Student: The target is retinol binding protein 7: MPADLSGTWNLVSSDNFEGYMLALGIDFATRKIAKLLKPQKVIEQNGDSFTIHTNSSLRNYLVKFKVGEEFDEDNKGLDNRKCKSLVTWDNDRLTCVQKGEKKNRGWTHWIEGDELHLEMFCEGQVCKQTFQRA

The starting nanobody, numbered sequentially like the target, is: QVQLQESGGGLVQPGGSLRLSCAASGDVLSIKVMGWYRQSPGKQRELVATIESDGTTKHVYSVKGRFTISRENAKNAWYLQMNSLKPEDTGVYYCHAAQSLSRSSWGQGTQVTVSS

Predicted complex (target, then binder):
Amino acid sequence: MPADLSGTWNLVSSDNFEGYMLALGIDFATRKIAKLLKPQKVIEQNGDSFTIHTNSSLRNYLVKFKVGEEFDEDNKGLDNRKCKSLVTWDNDRLTCVQKGEKKNRGWTHWIEGDELHLEMFCEGQVCKQTFQRA
Amino acid sequence: QVQLQESGGGLVQPGGSLRLSCAASGDVLSIKVMGWYRQSPGKQRELVATIESDGTTKHVYSVKGRFTISRENAKNAWYLQMNSLKPEDTGVYYCHAAQSLSRSSWGQGTQVTVSS
């Protein structure tokens, strides 16, 4: 059975978010502000279908997908790039490949104990985030 | 489009006070976070303080207790009250309006000089 990532998750720690944002072309001032924000993730999981909200003062982002089905993703309010994105399970890790202009772009979410872990990657930069249940 | 104009800079003695103003025009309602930044000679521009649309403020450690960011919605203006000024506060001060992670605007800056 795949992992159950459902829940409301508050950011606890973030490593190299500035490097990830720099790889995406986010400007200096905005990167400094964004580092101060503590987003909340709300994950709704129903079988293979996901709705993920990532909300903060500077961005509210919604992505909906079905595991195994490629979808068009518009990264509104981040770098505004459009991607062909595909989410699959790698054991208990939910893994996304975001194909587009930026190479080696994607993310992985997984559970360890009571924590939700996220890695976001783009062109050699890896941002690691840890969330706890609200 | 958001346009920003700073004012209120000048020469002041150590221990003195200044109030910087940032007047915004254009698509002002789209501003989510307003920030003040400063740039000392030979150094990178650094964040000083932020105020979010809900009124939440944050100040960097070096200015906490001395500087206060605020806003006046009726005038589309933001302020930086600077008290107990030190020579190390010398620099060009900029306001910055963030509309999203990918859309923002800078003012042209106002010089603050703290010298005896």

Tutor: All structures and binding effects here are predictions, not measurements.

Student: What does L101I/S104E do in the binder's CDR3? L101 rests against target T30, L58, R59 and L78, with a backbone hydrogen bond to G77, while S104 only grazes target D27 and T30.

Tutor: This mutant is predicted to bind much worse and has no reliable pose. Isoleucine branches close to the backbone and may fit poorly, or glutamate may repel target D27. The starting design remains the parent.

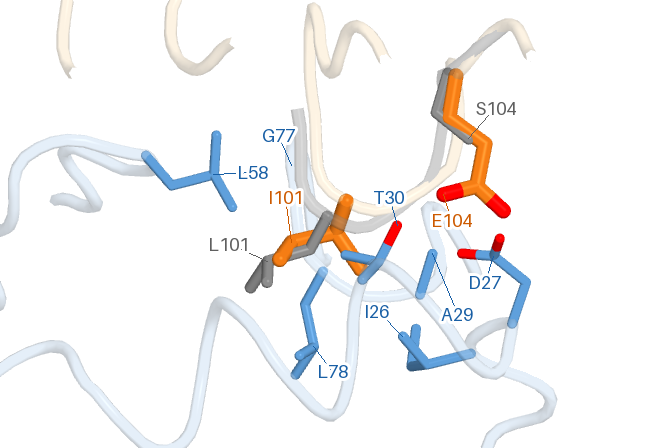
L101I/S104E is overlaid on the parent's pose near target D27, T30, L58 and L78, with old side chains gray, new ones orange and target residues blue. Dashes in these pictures mark polar contacts in a single prediction; the text follows the consensus of the predictions, so the two can differ.

Student: And V33L/L101V? Besides changing that same leucine, it alters CDR1's V33, which touches target I33 and L58.

Tutor: Predicted binding is again much worse, with no dependable placement. Valine at 101 may lack the reach of leucine, though crowding at binder position 33 could also matter.

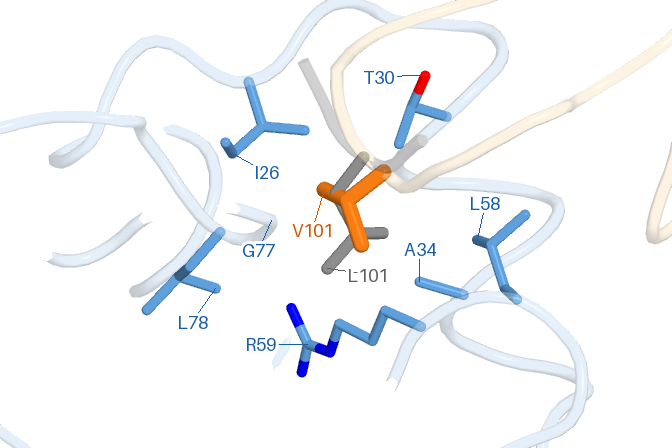
L101V is shown with target T30, L58, R59 and L78.

Student: What about K58D/L101F/R103T? Along with L101, it replaces CDR2's K58, which lies against target L36, and CDR3's R103, which has no lasting contact.

Tutor: It is predicted to bind much worse, and its pose is uncertain. Aspartate may be a poor neighbor for the nonpolar target L36, and the binder loses two positive charges, but no single swap can be blamed.

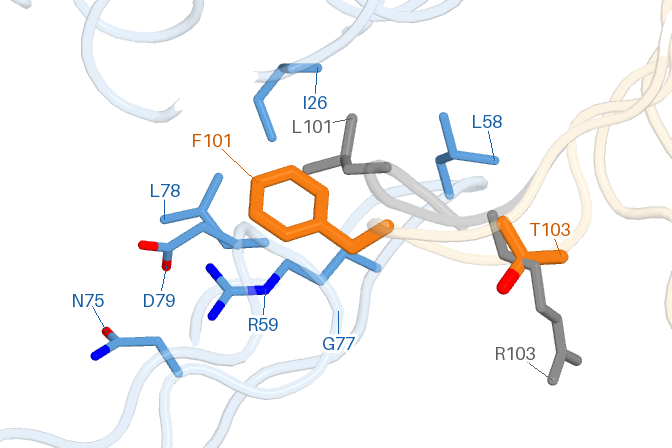
L101F/R103T is overlaid on the parent's pose near target L58, R59, G77 and D79.

Student: How does T50Y/K58F/L101Y fare? CDR2's T50 only brushes target I33 and L36, K58 meets target L36, and L101 sits among target T30, L58, R59 and L78.

Tutor: This mutant is predicted to bind much better and becomes the parent. Y50 covers target I33, L36 and L37, while F58 keeps the L36 contact. Y101 retains the backbone bond to target G77 and now reaches F17, M21 and A34 as well as L58, R59 and L78. Nearby, binder S100 gains contact with target G77, and binder S102 bonds to the backbone of target L78. The rings probably bury more nonpolar surface, though their separate shares are unknown.

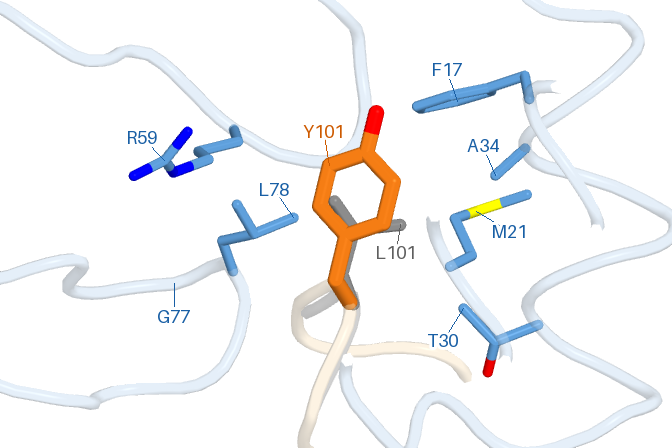
L101Y is shown among target F17, M21, A34, R59, G77 and L78.

Student: From that parent, what happens with Y50R/S100H? Y50 lies across target I33, L36 and L37, and CDR3's S100 sits against target G77.

Tutor: The pair is predicted to bind much worse, leaving no trustworthy pose. Arginine would put a charge on a greasy patch, and histidine may be too bulky beside the target's loop.

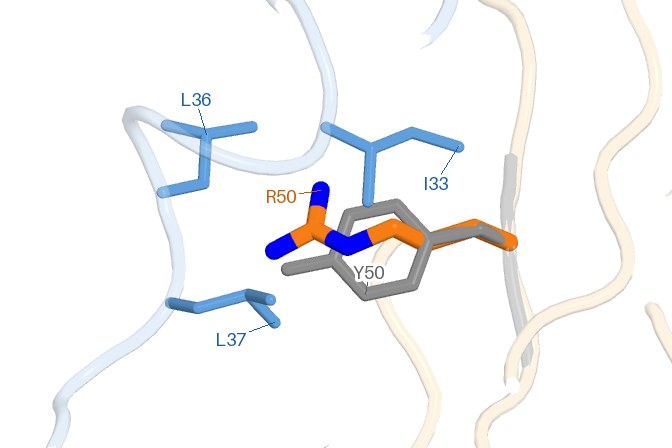
Y50R is overlaid on the parent's pose beside target I33, L36 and L37.

Student: And Y50R/S100Y/S104I? It changes the same two contacts, plus S104 at the fringe of target D27 and T30.

Tutor: Here too the prediction is much worse binding, without a settled pose. The shared arginine is a suspect, but both mutants also enlarge binder position 100, so the cause stays open.

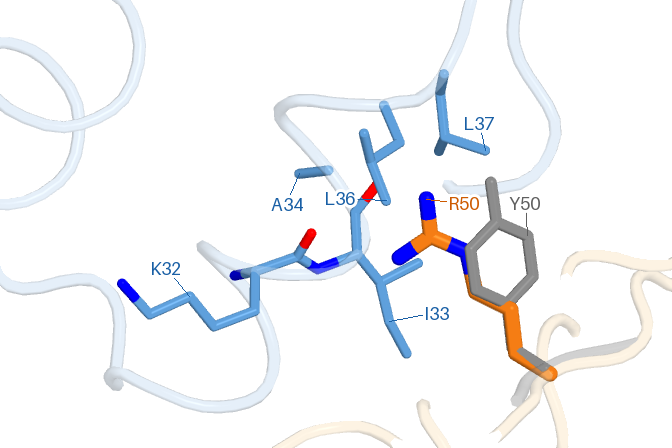
Y50R is overlaid on the parent's pose near target K32, I33, A34, L36 and L37.

Student: What if the swaps are Y50F/S100Y, replacing the tyrosine on target I33, L36 and L37 and the serine by target G77?

Tutor: That mutant is also predicted to bind much worse and cannot be placed with confidence. Phenylalanine preserves the ring at 50, which makes the bulk at 100 a plausible cause, although losing Y50's hydroxyl may contribute.

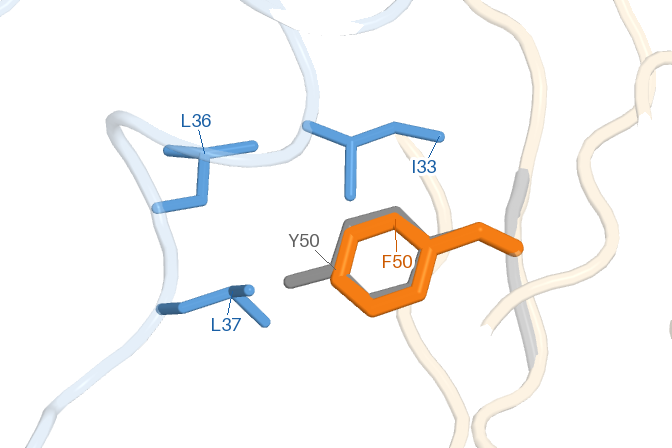
Y50F is overlaid on the parent's pose beside target I33, L36 and L37.

Student: What comes of H96Y/Y101F in CDR3? H96 touches target A29, and Y101 occupies the pocket lined by target F17, M21, A34 and L78.

Tutor: It is predicted to bind better, and both swaps carry forward. Y96 keeps target A29, adds I33, and hydrogen-bonds to both the side chain and backbone of T30. Binder framework residue L47 also meets target I33. F101 makes the same contacts as the tyrosine, so the hydroxyl there looks dispensable. The new bonds at 96 may explain the gain, but a less polar ring in the pocket could help too.

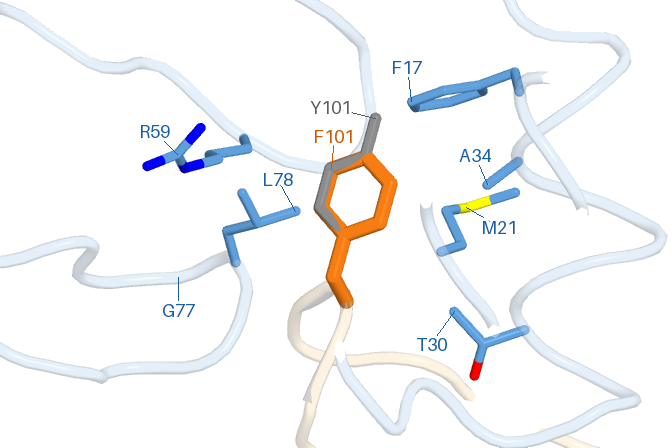
Y101F is shown among target F17, M21, A34, R59, G77 and L78.

Student: What about K32D alone? This CDR1 lysine leans on target L58.

Tutor: Binding is predicted to be much worse, and no reliable pose emerges. Lysine has a long hydrocarbon stem that can lie against leucine. Aspartate probably loses that contact and brings its charge closer to the nonpolar surface.

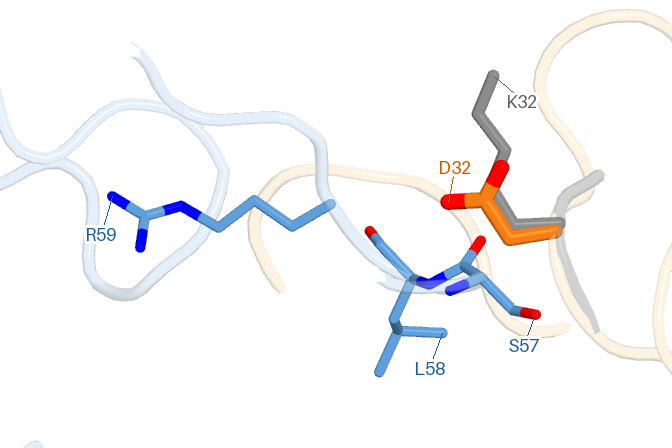
Binder K32D is overlaid on the parent's pose near target S57, L58 and R59.

Student: And S104I? In the current parent, this CDR3 serine hydrogen-bonds to target D27.

Tutor: The mutant is predicted to bind much worse. I104 touches target D27 but cannot replace the bond, and binder Y96 loses its bond to the backbone of target T30. Binder K32 shifts from target L58 to S57, while F101 picks up target I26. A branched, oily side chain beside a carboxylate likely disturbs the surrounding polar contacts.

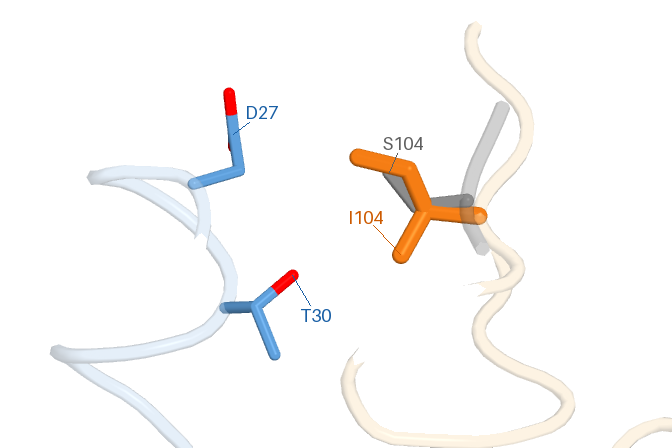
S104I is shown with target D27 and T30.

Student: What does S100R do by itself, where the serine sits against target G77?

Tutor: Much worse binding is predicted, with the pose left uncertain. Contact with glycine means a close approach to the target's backbone, which may suit a long, charged side chain poorly.

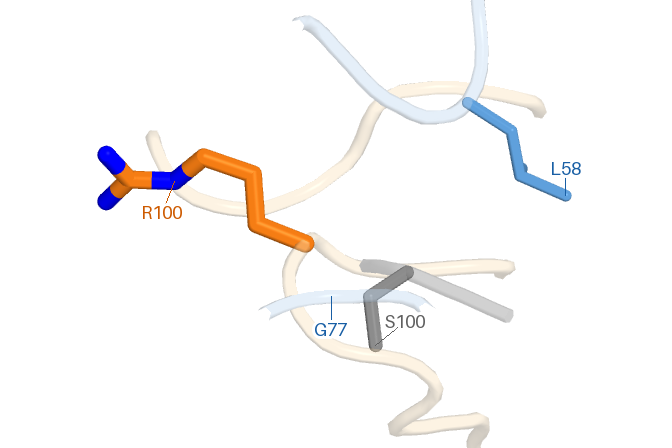
S100R is overlaid on the parent's pose near target L58 and G77.

Student: And S100F, at that same contact with target G77?

Tutor: It is predicted to bind worse, though the drop is less severe. F100 still touches target G77 and finds no new partner. The contacts don't explain the loss, but serine may better suit the shape of CDR3 next to F101.

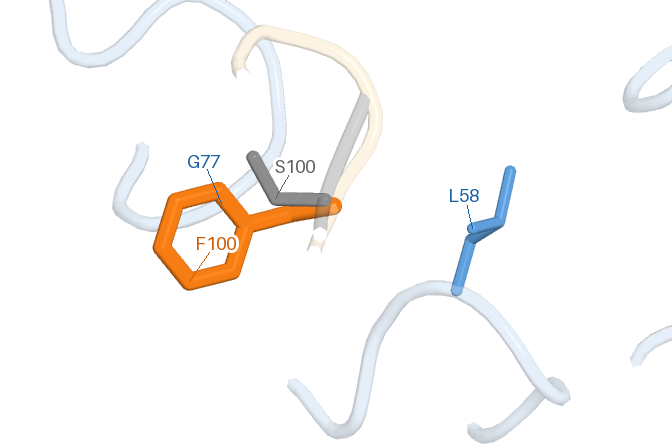
S100F is shown with target L58 and G77.

Student: How about V33G/F101V? Binder V33 contacts target I33 and L58, and F101 reaches into the pocket as far as target F17 and M21.

Tutor: This pair is predicted to bind much worse and lacks a dependable pose. Both swaps remove nonpolar bulk. Valine probably cannot fill the pocket as the ring does, and glycine may loosen CDR1.

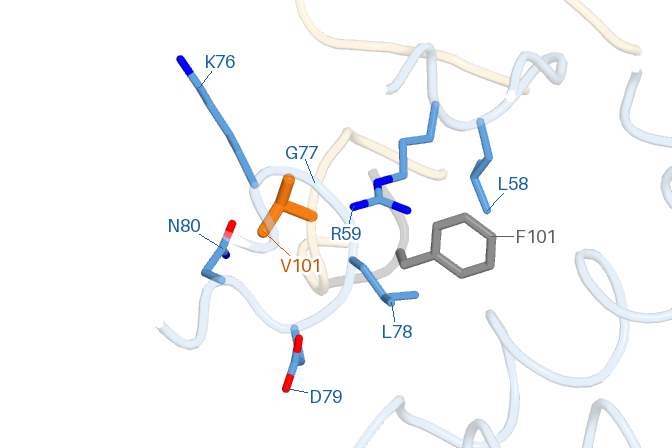
F101V is overlaid on the parent's pose near target L58, R59, G77 and L78.

Student: What happens with A98L? This CDR3 alanine only skims target L58.

Tutor: The mutant is predicted to bind better and takes over as the parent. L98 spans target T30, I33 and L58, probably filling a gap between the target's helix and loop. Binder V33 gives up its contacts with target I33 and L58, and S104 loses its bond to target D27. Since this is a single swap, the leucine appears to be worth more than what it displaces.

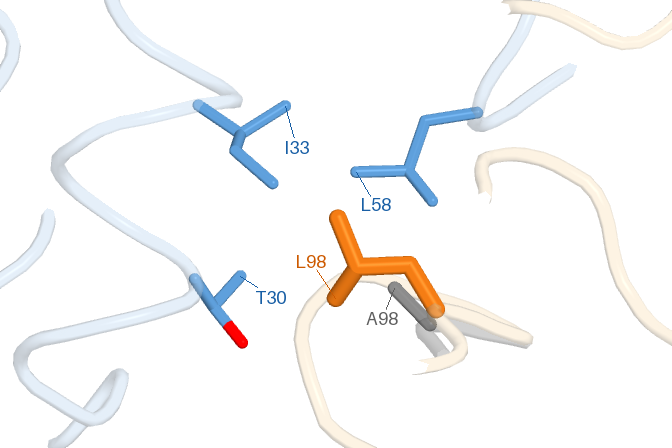
A98L is shown with target T30, I33 and L58.

Student: What about F58L/F101Y? Binder F58 rests on target L36, and F101 sits in the pocket by target F17 and M21.

Tutor: It is predicted to bind much worse. The nanobody adopts a different pose, in which its L58 has no stable contact and Y101 lies against target D90, outside the former site. Tyrosine fits the pocket in an earlier parent, so losing the ring at 58 may be the cause, unless the swaps since then make tyrosine less welcome.

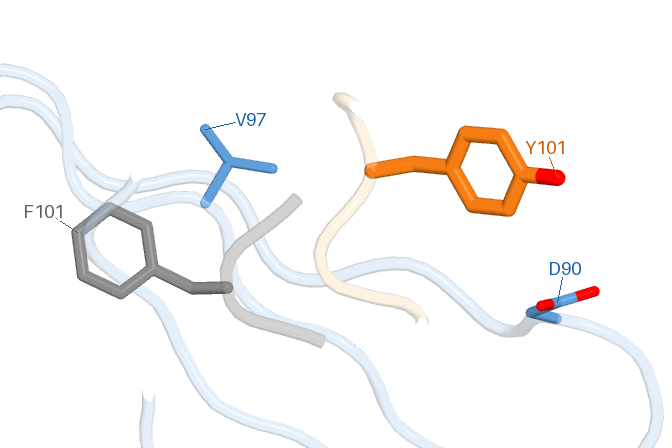
F101Y is shown near target D90 and V97, with the parent overlaid on the mutant's pose.

Student: And S53G/D54E/Y96W? In CDR2, S53 hardly reaches target S57 and D54 has no regular partner. Y96 now hydrogen-bonds to target D27 and T30 and touches A29 and I33.

Tutor: The prediction is much worse binding. W96 lies against target A29, T30 and I33 but makes none of those bonds. Binder Y37 loses target I33, and binder Y50 and E52 both lose target L37, although S102 gains a bond between its backbone and that of target L78. The larger ring may unsettle the fit while sacrificing the hydroxyl, but the CDR2 swaps could share the blame.

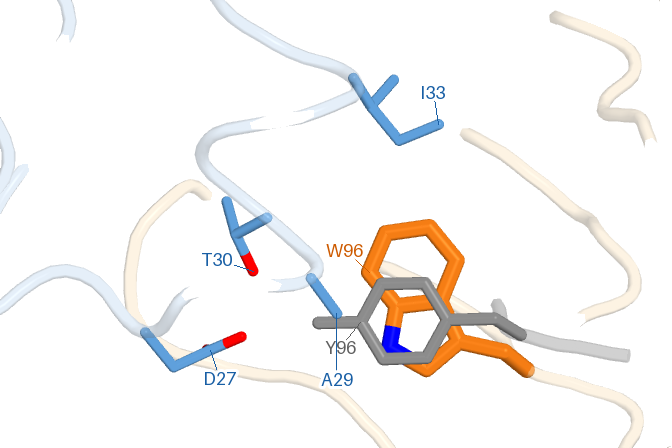
Y96W is shown with target D27, A29, T30 and I33.

Student: What does G35W/E52R/F58W do? CDR1's G35 is just within reach of target I33. In CDR2, E52 touches target L37 and hydrogen-bonds to S57, while F58 covers target L36.

Tutor: This mutant is predicted to bind much worse, with no credible pose. Two tryptophans may crowd the target's helix, and arginine reverses the charge at 52 and probably breaks the bond to target S57. These effects cannot be separated.

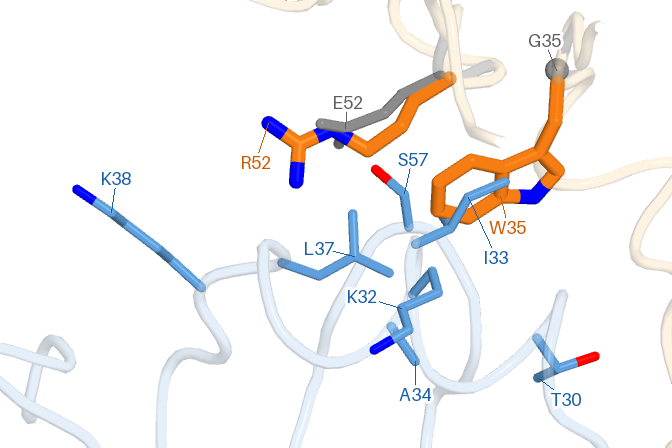
G35W/E52R is overlaid on the parent's pose near target I33, L37 and S57.

Student: Which design comes out best overall?

Tutor: The one carrying T50Y/K58F/H96Y/A98L/L101F, which has a confidently modelled interface and is predicted to bind much better than the start: QVQLQESGGGLVQPGGSLRLSCAASGDVLSIKVMGWYRQSPGKQRELVAYIESDGTTFHVYSVKGRFTISRENAKNAWYLQMNSLKPEDTGVYYCYALQSFSRSSWGQGTQVTVSS

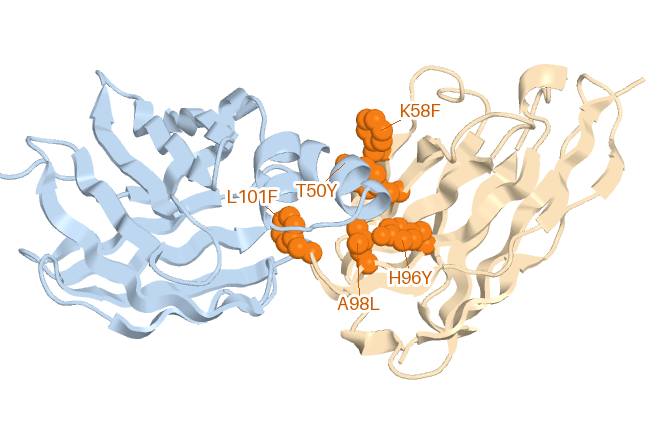
The whole final complex is shown with the target pale blue, the binder pale orange and the side chains that differ from the start as orange spheres.

Student: So what does this target want from a binder?

Tutor: The predictions favor an aromatic ring at binder position 101, phenylalanine in the best design, reaching target F17, M21 and A34 while its backbone bonds to G77. They favor leucine at 98 to bridge target I33 and L58, and tyrosine at 96 to combine packing with hydrogen bonds to target D27 and T30. In CDR2, they favor Y50 and F58 over the nonpolar patch of target I33, L36 and L37, with E52 bonding to target S57. The binder's framework residues Y37, L47 and W106 add support around target A29 and I33.

Single swaps argue for keeping the binder's K32 and its small serines at 100 and 104. Combined swaps, with less certainty, argue against valine or isoleucine at 101, arginine at 50 or 52, aspartate or leucine at 58, and tryptophan along the target's helix. Added bulk is favored where it appears to fill open nonpolar space and leaves the main contacts in place.